User: The target is an archaeal lipoate–protein ligase, or possibly one domain of it: MTRSGSVKVPDGKLVEVTLTGDERIESARVTGDFFLEPPEARAELEAALEGKPLDVDREALVEAIEAVDAQFIGFDADHLAEATMEAIA
The starting nanobody, numbered sequentially: EVQLVESGGGLVQPGGSLRLSCVGSGRISLLAFMGWYRQAPGQEPEFLARIFRSGNLRYADSVKGRFTISRDLAKSTVYLQMDYLKPEDTAVYYCNAYSNRRPTDAWGQGTQVTVSS

Predicted complex (target, then binder):
């Protein structure tokens, strides 16, 4: 089943997460009108979500997200974690 | 909030070397990256080098092969080793740090590097 969640950053960008999985996140897609530098880091960001159990702790998500080697432009790790938690709920 | 203090600038002859240091307050291992920029009068800041949390490195093409970024996490310090310096490297050099969790785009006050005969 596909699940989705989103966060609208104040003054800013939309961050959307679409994911699949029953007991854990099997695939994740991160979309929106934000930017990443470098842009190829999007795959690493998606990989940081994949494999997490659906009962993952928010702080564990934030730690995995903020460890990605990139500059996040228009959002931060808490925003993406929030969108992911909404998708899981 | 991280605070950054650069040191190591000065006057050096063309072809010479200089090592800049940037000491950060707190644990720099939690930052997404730290790096170096420079700015000559009347110009936009120029990216030089960056070290990510993972230890991966990125360099601007203009300095690749001459400049080396490194860090010492125990001392909360990032270094820029500059070799084969040229007059066009004359600028104020700034240390920069960034966090992806709360917007922290911290900058030091800068250190002057002058390459002249």
């Amino acid at each position: 089943m596909t699940r989705s969640g989103s966060v609208k950053v104040p003054d800013g960008k939309l961050v959307e997460v679409t994911l699949t999985g029953d007991e854990r996140i099997e695939s994740a897609r991160v979309t929106g009108d934000f930017f990443l530098e470098p842009p190829e880091a999007r795959a690493e960001l998606e990989a940081a979500l994949e494999g997490k159990p659906l009962d993952v702790d928010r702080e564990a998500l934030v730690e995995a997200i903020e460890a990605v080697d990139a500059q996040f432009i228009g959002f931060d790790a808490d925003h993406l974690a929030e969108a992911t938690m909404e998708a899981i709920a | 909030e991280v605070q950054l203090v650069e040191s190591g600038g000065g006057l050096v002859q063309p072809g010479g070397s200089l090592r800049l240091s940037c000491v950060g307050s707190g644990r720099i291992s939690l930052l997404a990256f730290m790096g170096w920029y420079r700015q000559a009068p009347g110009q936009e800041p120029e990216f030089l080098a960056r070290i990510f949390r993972s230890g991966n490195l990125r360099y601007a093409d203009s300095v690749k092969g001459r400049f080396t970024i490194s860090r010492d996490l125990a001392k909360s310090t990032v270094y820029l080793q500059m070799d084969y310096l040229k007059p066009e490297d004359t600028a104020v050099y700034y240390c920069n740090a960034y966090s992806n969790r709360r917007p922290t785009d911290a900058w030091g006050q800068g250190t002057q590097v002058t390459v002249s005969s």

Expert: All structures and changes in binding here are predictions, not measurements.

User: Is F33Y in the binder enhancing, neutral or detrimental for affinity?

Expert: Strongly detrimental, by prediction. F33 in CDR1 rests against the target's Q71, and with tyrosine no reliable complex emerges. The added hydroxyl may lack room or a hydrogen-bond partner. The starting design remains the current lead.

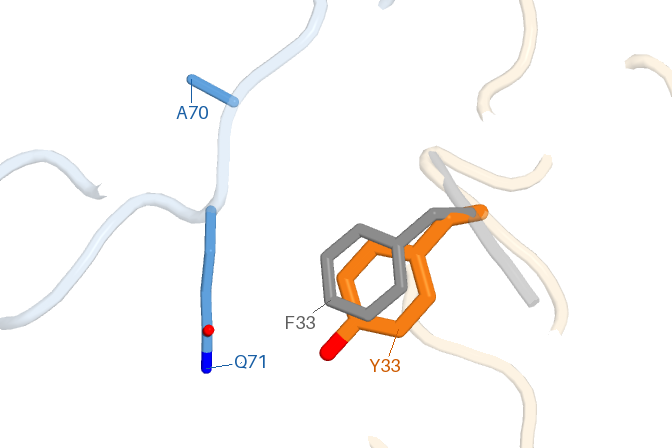
F33Y near target A70 and Q71, with the old side chain gray, the new one orange and target residues blue. Throughout, dashed lines are the polar contacts of just the one model drawn; the text counts only contacts that most of the models share.

User: Is N100T worth making?

Expert: Probably not; binding is predicted to fall. N100 in CDR3 hydrogen-bonds to the backbone of target A70 and F72. Threonine keeps the packing against F72 and a main-chain bond to target A77 but loses those two bonds, probably because its shorter side chain cannot replace the amide.

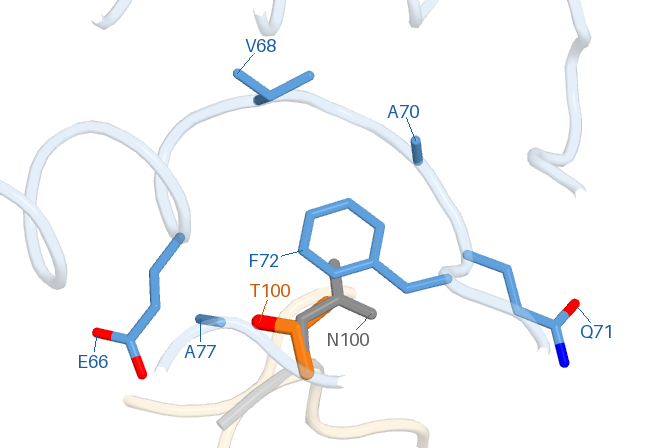
N100T among target E66, A70, F72 and A77.

User: Sort A32S/F52Y/P103N: stronger binder, weaker binder or no change?

Expert: Stronger, in the model. In CDR1, A32 only grazes target A70, whereas serine hydrogen-bonds to the backbone of target E66. In CDR2, Y52 preserves the ring's packing on target D69 and A70. In CDR3, P103 hardly reaches target D76, while asparagine lies against it and bonds to the F75 backbone. The binder's R102 also gains a salt bridge to target D78. The new polar contacts plausibly help, though no single mutation can be credited. This candidate becomes the current lead.

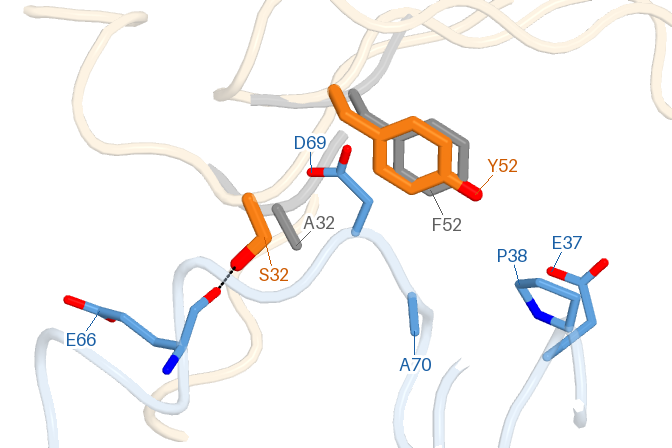
F52Y and A32S beside target E66, D69 and A70.

User: Does R53Q/R58F/R101F make a better or a worse binder?

Expert: A much worse one is predicted, with no dependable binding mode. In the current lead, binder R53 forms a salt bridge with target E66, R58 with E37, and R101 with both E59 and E66. Stripping three positive charges that face acidic residues is the likely cause, but their shares cannot be separated.

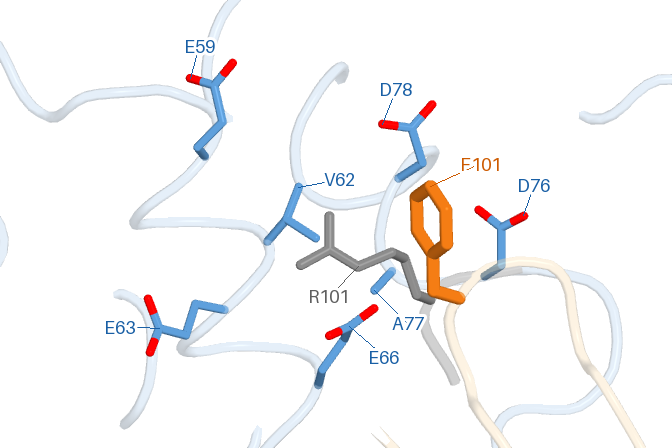
R101F near target E59, V62, E66 and D78.

User: Characterise the effect of N56D on binding.

Expert: Unfavourable: modelled binding suffers. N56 in CDR2 hydrogen-bonds to target D69, and aspartate puts a negative charge beside that carboxylate instead. Binder S32, Y52 and N100 each lose a contact too, suggesting that repulsion unsettles the neighbouring interface.

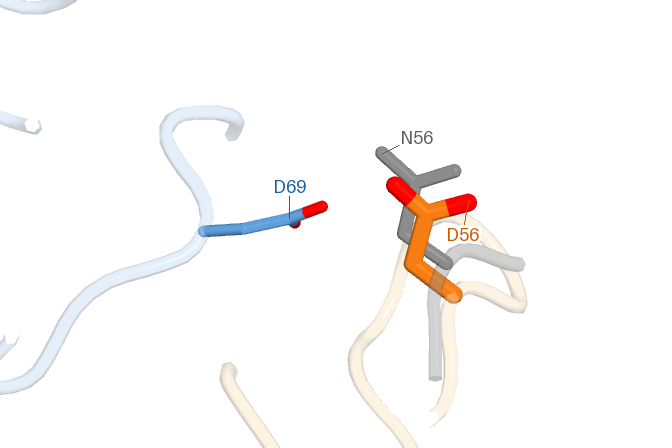
N56D next to target D69.

User: How would you classify N100V?

Expert: As strongly detrimental to predicted affinity; the model finds no convincing placement. Valine is branched like threonine but has no polar group, so it cannot supply asparagine's side-chain bonds to the target backbone around A70 and F72. The pocket seems to need more than packing.

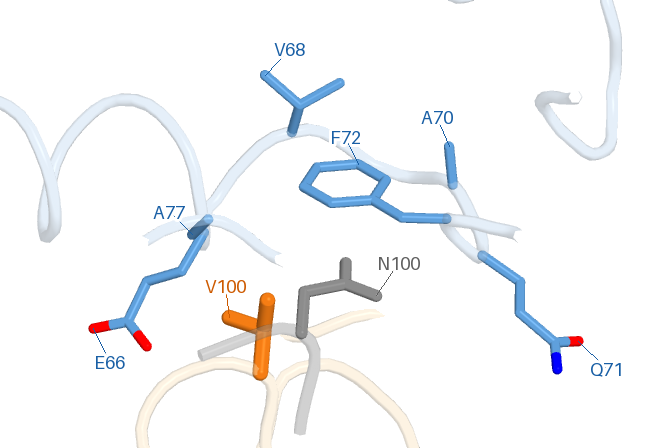
N100V laid onto the earlier design's pose, near target A70, F72 and A77.

User: What about R50S/Y52K/N103Q? Worth it?

Expert: No, a steep fall in binding is expected, and the docking becomes uncertain. Binder R50 only brushes target E37 and Q71, but Y52 covers D69 and A70, and N103 bonds to the F75 backbone. Losing the ring or lengthening the amide could each matter; this candidate cannot distinguish them.

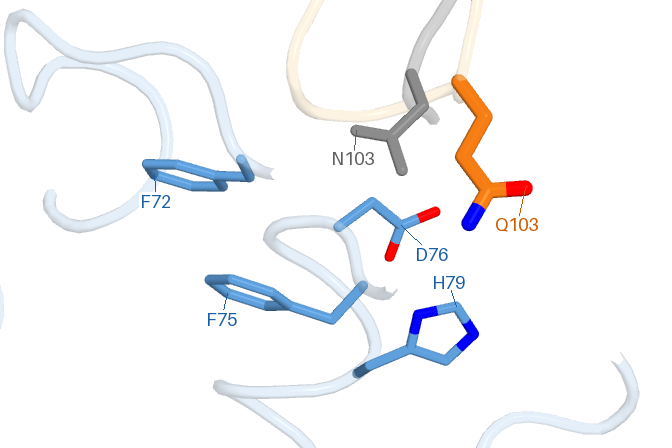
N103Q near target F72, F75 and D76.

User: Which bin does L31A fall into: stronger, weaker or unchanged?

Expert: Stronger, as computed. Neither leucine nor alanine at this CDR1 position holds a lasting contact with the target. Elsewhere, binder R53 gains packing against target E66, while R102 loses its bridge to D78. The contacts do not clearly explain the gain, which may come from how the loop settles. L31A joins the current lead.

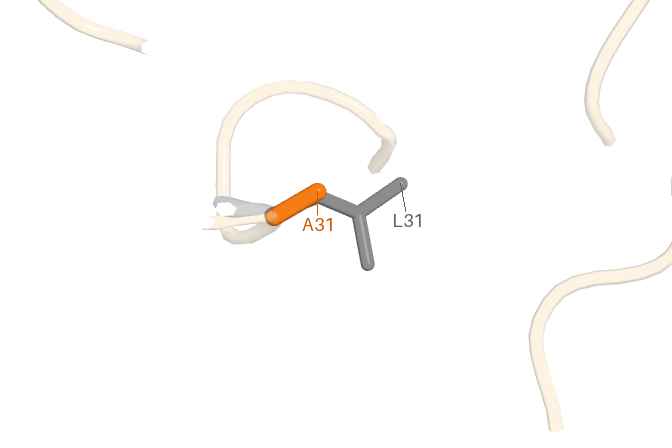
L31A, with no target residue close enough to be drawn.

User: Is the binder better or worse with L30R?

Expert: Neither; predicted binding stays comparable. L30 in CDR1 has no stable contact, and arginine merely skims target E63, although binder R101 gains a main-chain bond to target A77. A positive charge apparently adds little without forming a salt bridge. The current lead keeps L30.

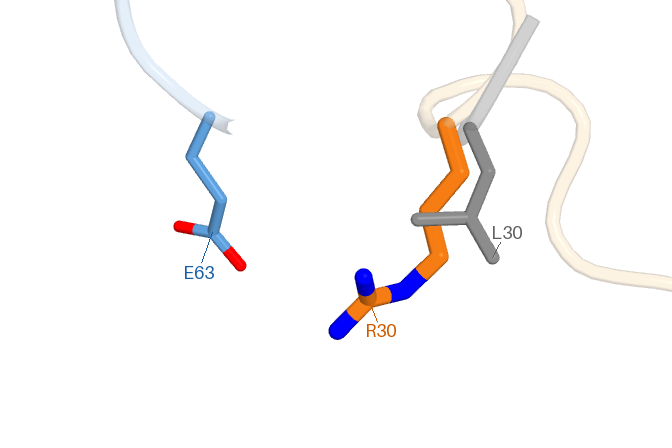
L30R near target E63.

User: What is the effect of Y52N?

Expert: Very unfavourable: predicted binding drops sharply, and no trustworthy arrangement remains. Phenylalanine and tyrosine both lie against target D69 and A70 from this position. A small amide probably cannot replace that broad, flat surface.

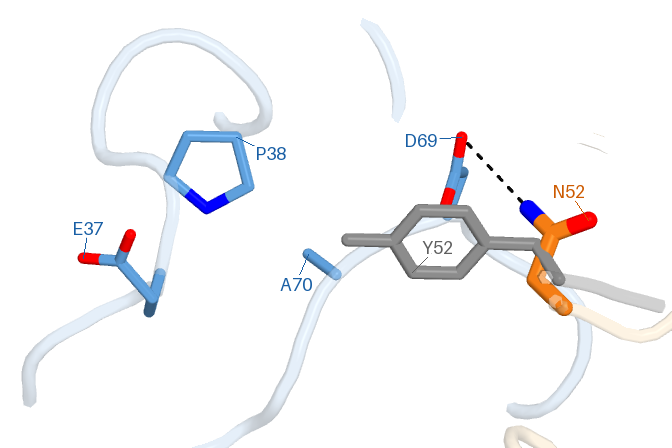
Y52N near target D69 and A70.

User: Classify F33Y/N100Y/R101L: enhancing, neutral or detrimental?

Expert: Severely detrimental in the prediction, which yields no settled complex. The candidate gives up binder N100's amide, along with R101's salt bridges to target E59 and E66. It also includes F33Y, at the contact with target A70 and Q71, which was damaging alone, so the other two mutations cannot be judged individually.

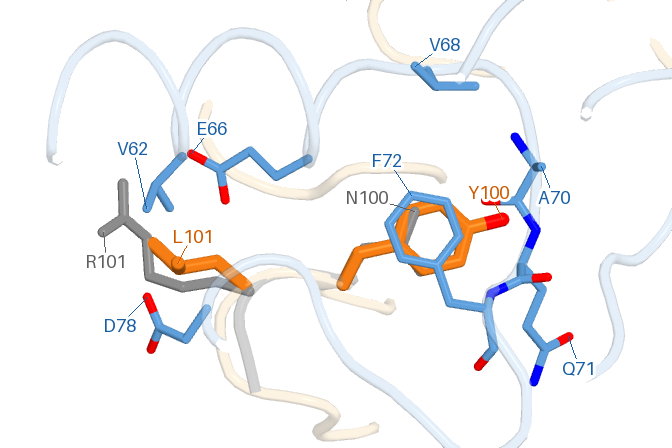
N100Y and R101L laid onto the earlier design's pose, near target V62, E66, F72 and D78.

User: Would Y98H be worthwhile?

Expert: Probably, yes. A gain in binding is predicted. Y98 in CDR3 leans on target Q71, while histidine makes no persistent contact, but its neighbours rearrange. Binder N100 trades its bond to the target's F72 backbone for one to E66's, N103 picks up the F72 backbone, and R101 adds a main-chain bond to A77. The smaller ring may let the loop seat better. This is now the current lead.

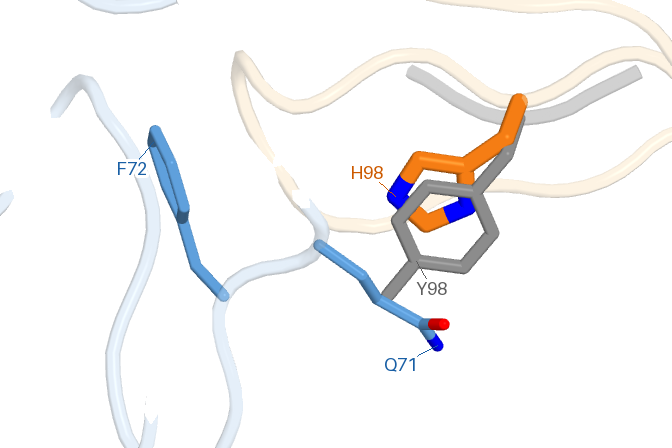
Y98H beside target Q71 and F72.

User: Stronger, weaker or no change with N103I?

Expert: Weaker, according to the model. Binder N103 hydrogen-bonds to the backbone of target F72 and F75. Isoleucine packs against F72 and D76 but makes neither bond, and binder R101 loses its main-chain bonds to target A77 and D78. The amide appears to help anchor this stretch of CDR3.

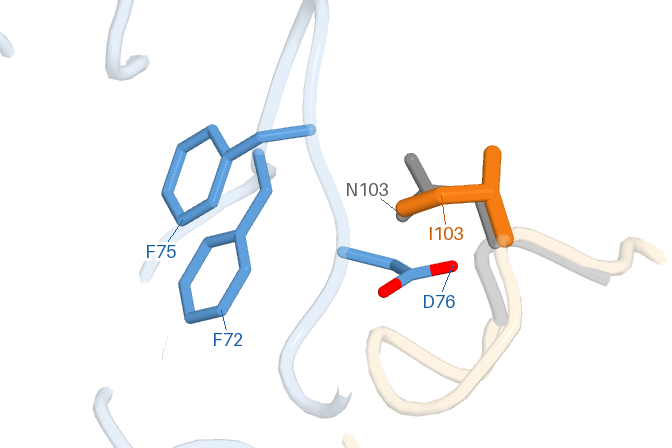
N103I among target F72, F75 and D76.

User: Does F33L/Y52W/N100Y improve or worsen the binder?

Expert: It is predicted to worsen it greatly, leaving no credible fit. Three contact sites change together: binder F33 on target Q71, Y52 on D69 and A70, and N100 bonded to the E66 and A70 backbone. Losing the amide fits the earlier results at position 100, and the larger rings may crowd the interface, but the blame cannot be divided.

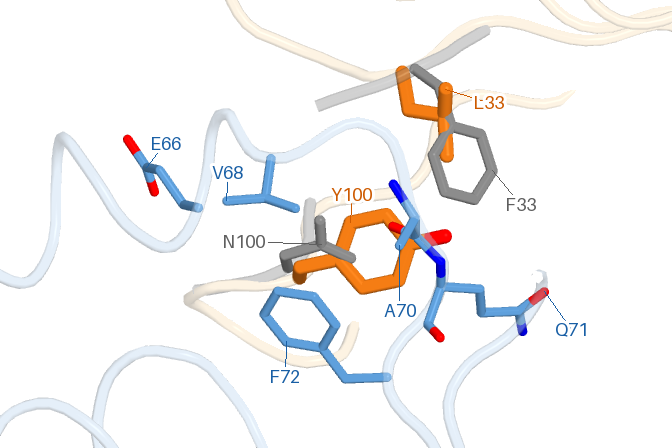
N100Y and F33L laid onto the earlier design's pose, near target E66, A70, Q71 and F72.

User: Characterise D105S.

Expert: Neutral: computed binding is essentially unaltered. Neither aspartate nor serine at this CDR3 position engages the target steadily, so this charge is probably too remote to matter. The current lead keeps D105.

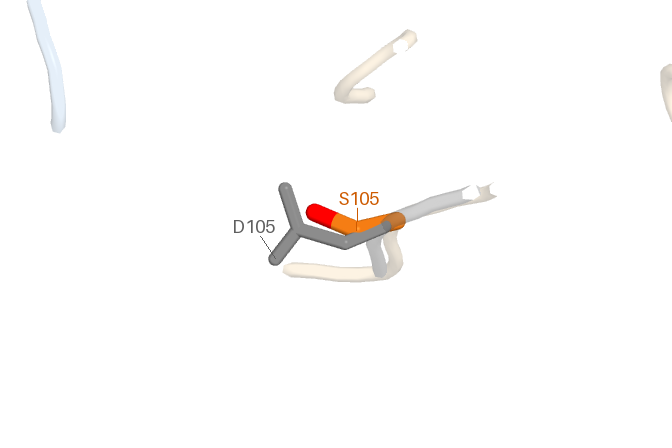
D105S, with no target residue near enough to be drawn.

User: Is N100G enhancing, neutral or detrimental?

Expert: Detrimental to predicted affinity. Glycine retains the main-chain bond to target A77 but loses the bonds to the E66 and A70 backbone and the packing on E66 and F72. Binder R101 swaps its salt bridge from target E66 to D78, and R53 stops packing against E66. The asparagine side chain seems to organise the contacts around it.

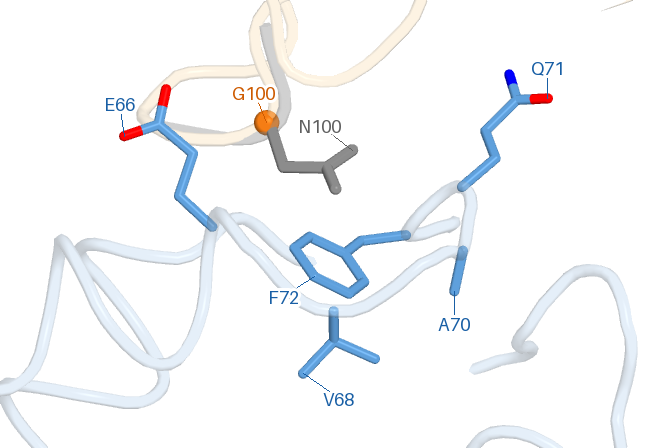
N100G near target E66, A70 and F72.

User: Which design comes out best, and what does this target want?

Expert: The current lead, carrying L31A/A32S/F52Y/Y98H/P103N, has a confidently modelled interface and is predicted to bind far better than the start: EVQLVESGGGLVQPGGSLRLSCVGSGRISLASFMGWYRQAPGQEPEFLARIYRSGNLRYADSVKGRFTISRDLAKSTVYLQMDYLKPEDTAVYYCNAHSNRRNTDAWGQGTQVTVSS

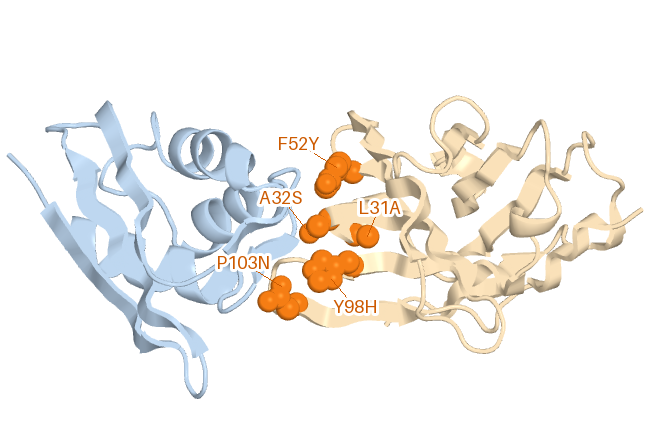
The final complex, with the target pale blue, the binder pale orange and side chains that differ from the start as orange spheres.

The predictions favor small polar side chains that reach the target's exposed backbone. Asparagine at binder position 100, bonding to target E66 and A70, has the clearest support, since threonine, valine and glycine all fare worse. N103 does similar work at target F72 and F75, and S32 at E66.

They also favor matching the target's acidic surface: binder R53 and R101 pair with target E66, R101 also with E59, and neutral S54 and N56 hydrogen-bond to D69. The arginines were only replaced alongside other mutations, so their individual worth is less certain. For packing, the favored residues are phenylalanine at 33, against target Q71, and tyrosine or phenylalanine at 52, over D69 and A70. The smaller A31 and H98 appear to help indirectly.

The predictions argue against a negative charge beside target D69, tyrosine at binder position 33, trading the ring at 52 for a small amide, and hydrophobic replacements for N100 or N103. Charge changes at the peripheral positions 30 and 105 offer no expected gain.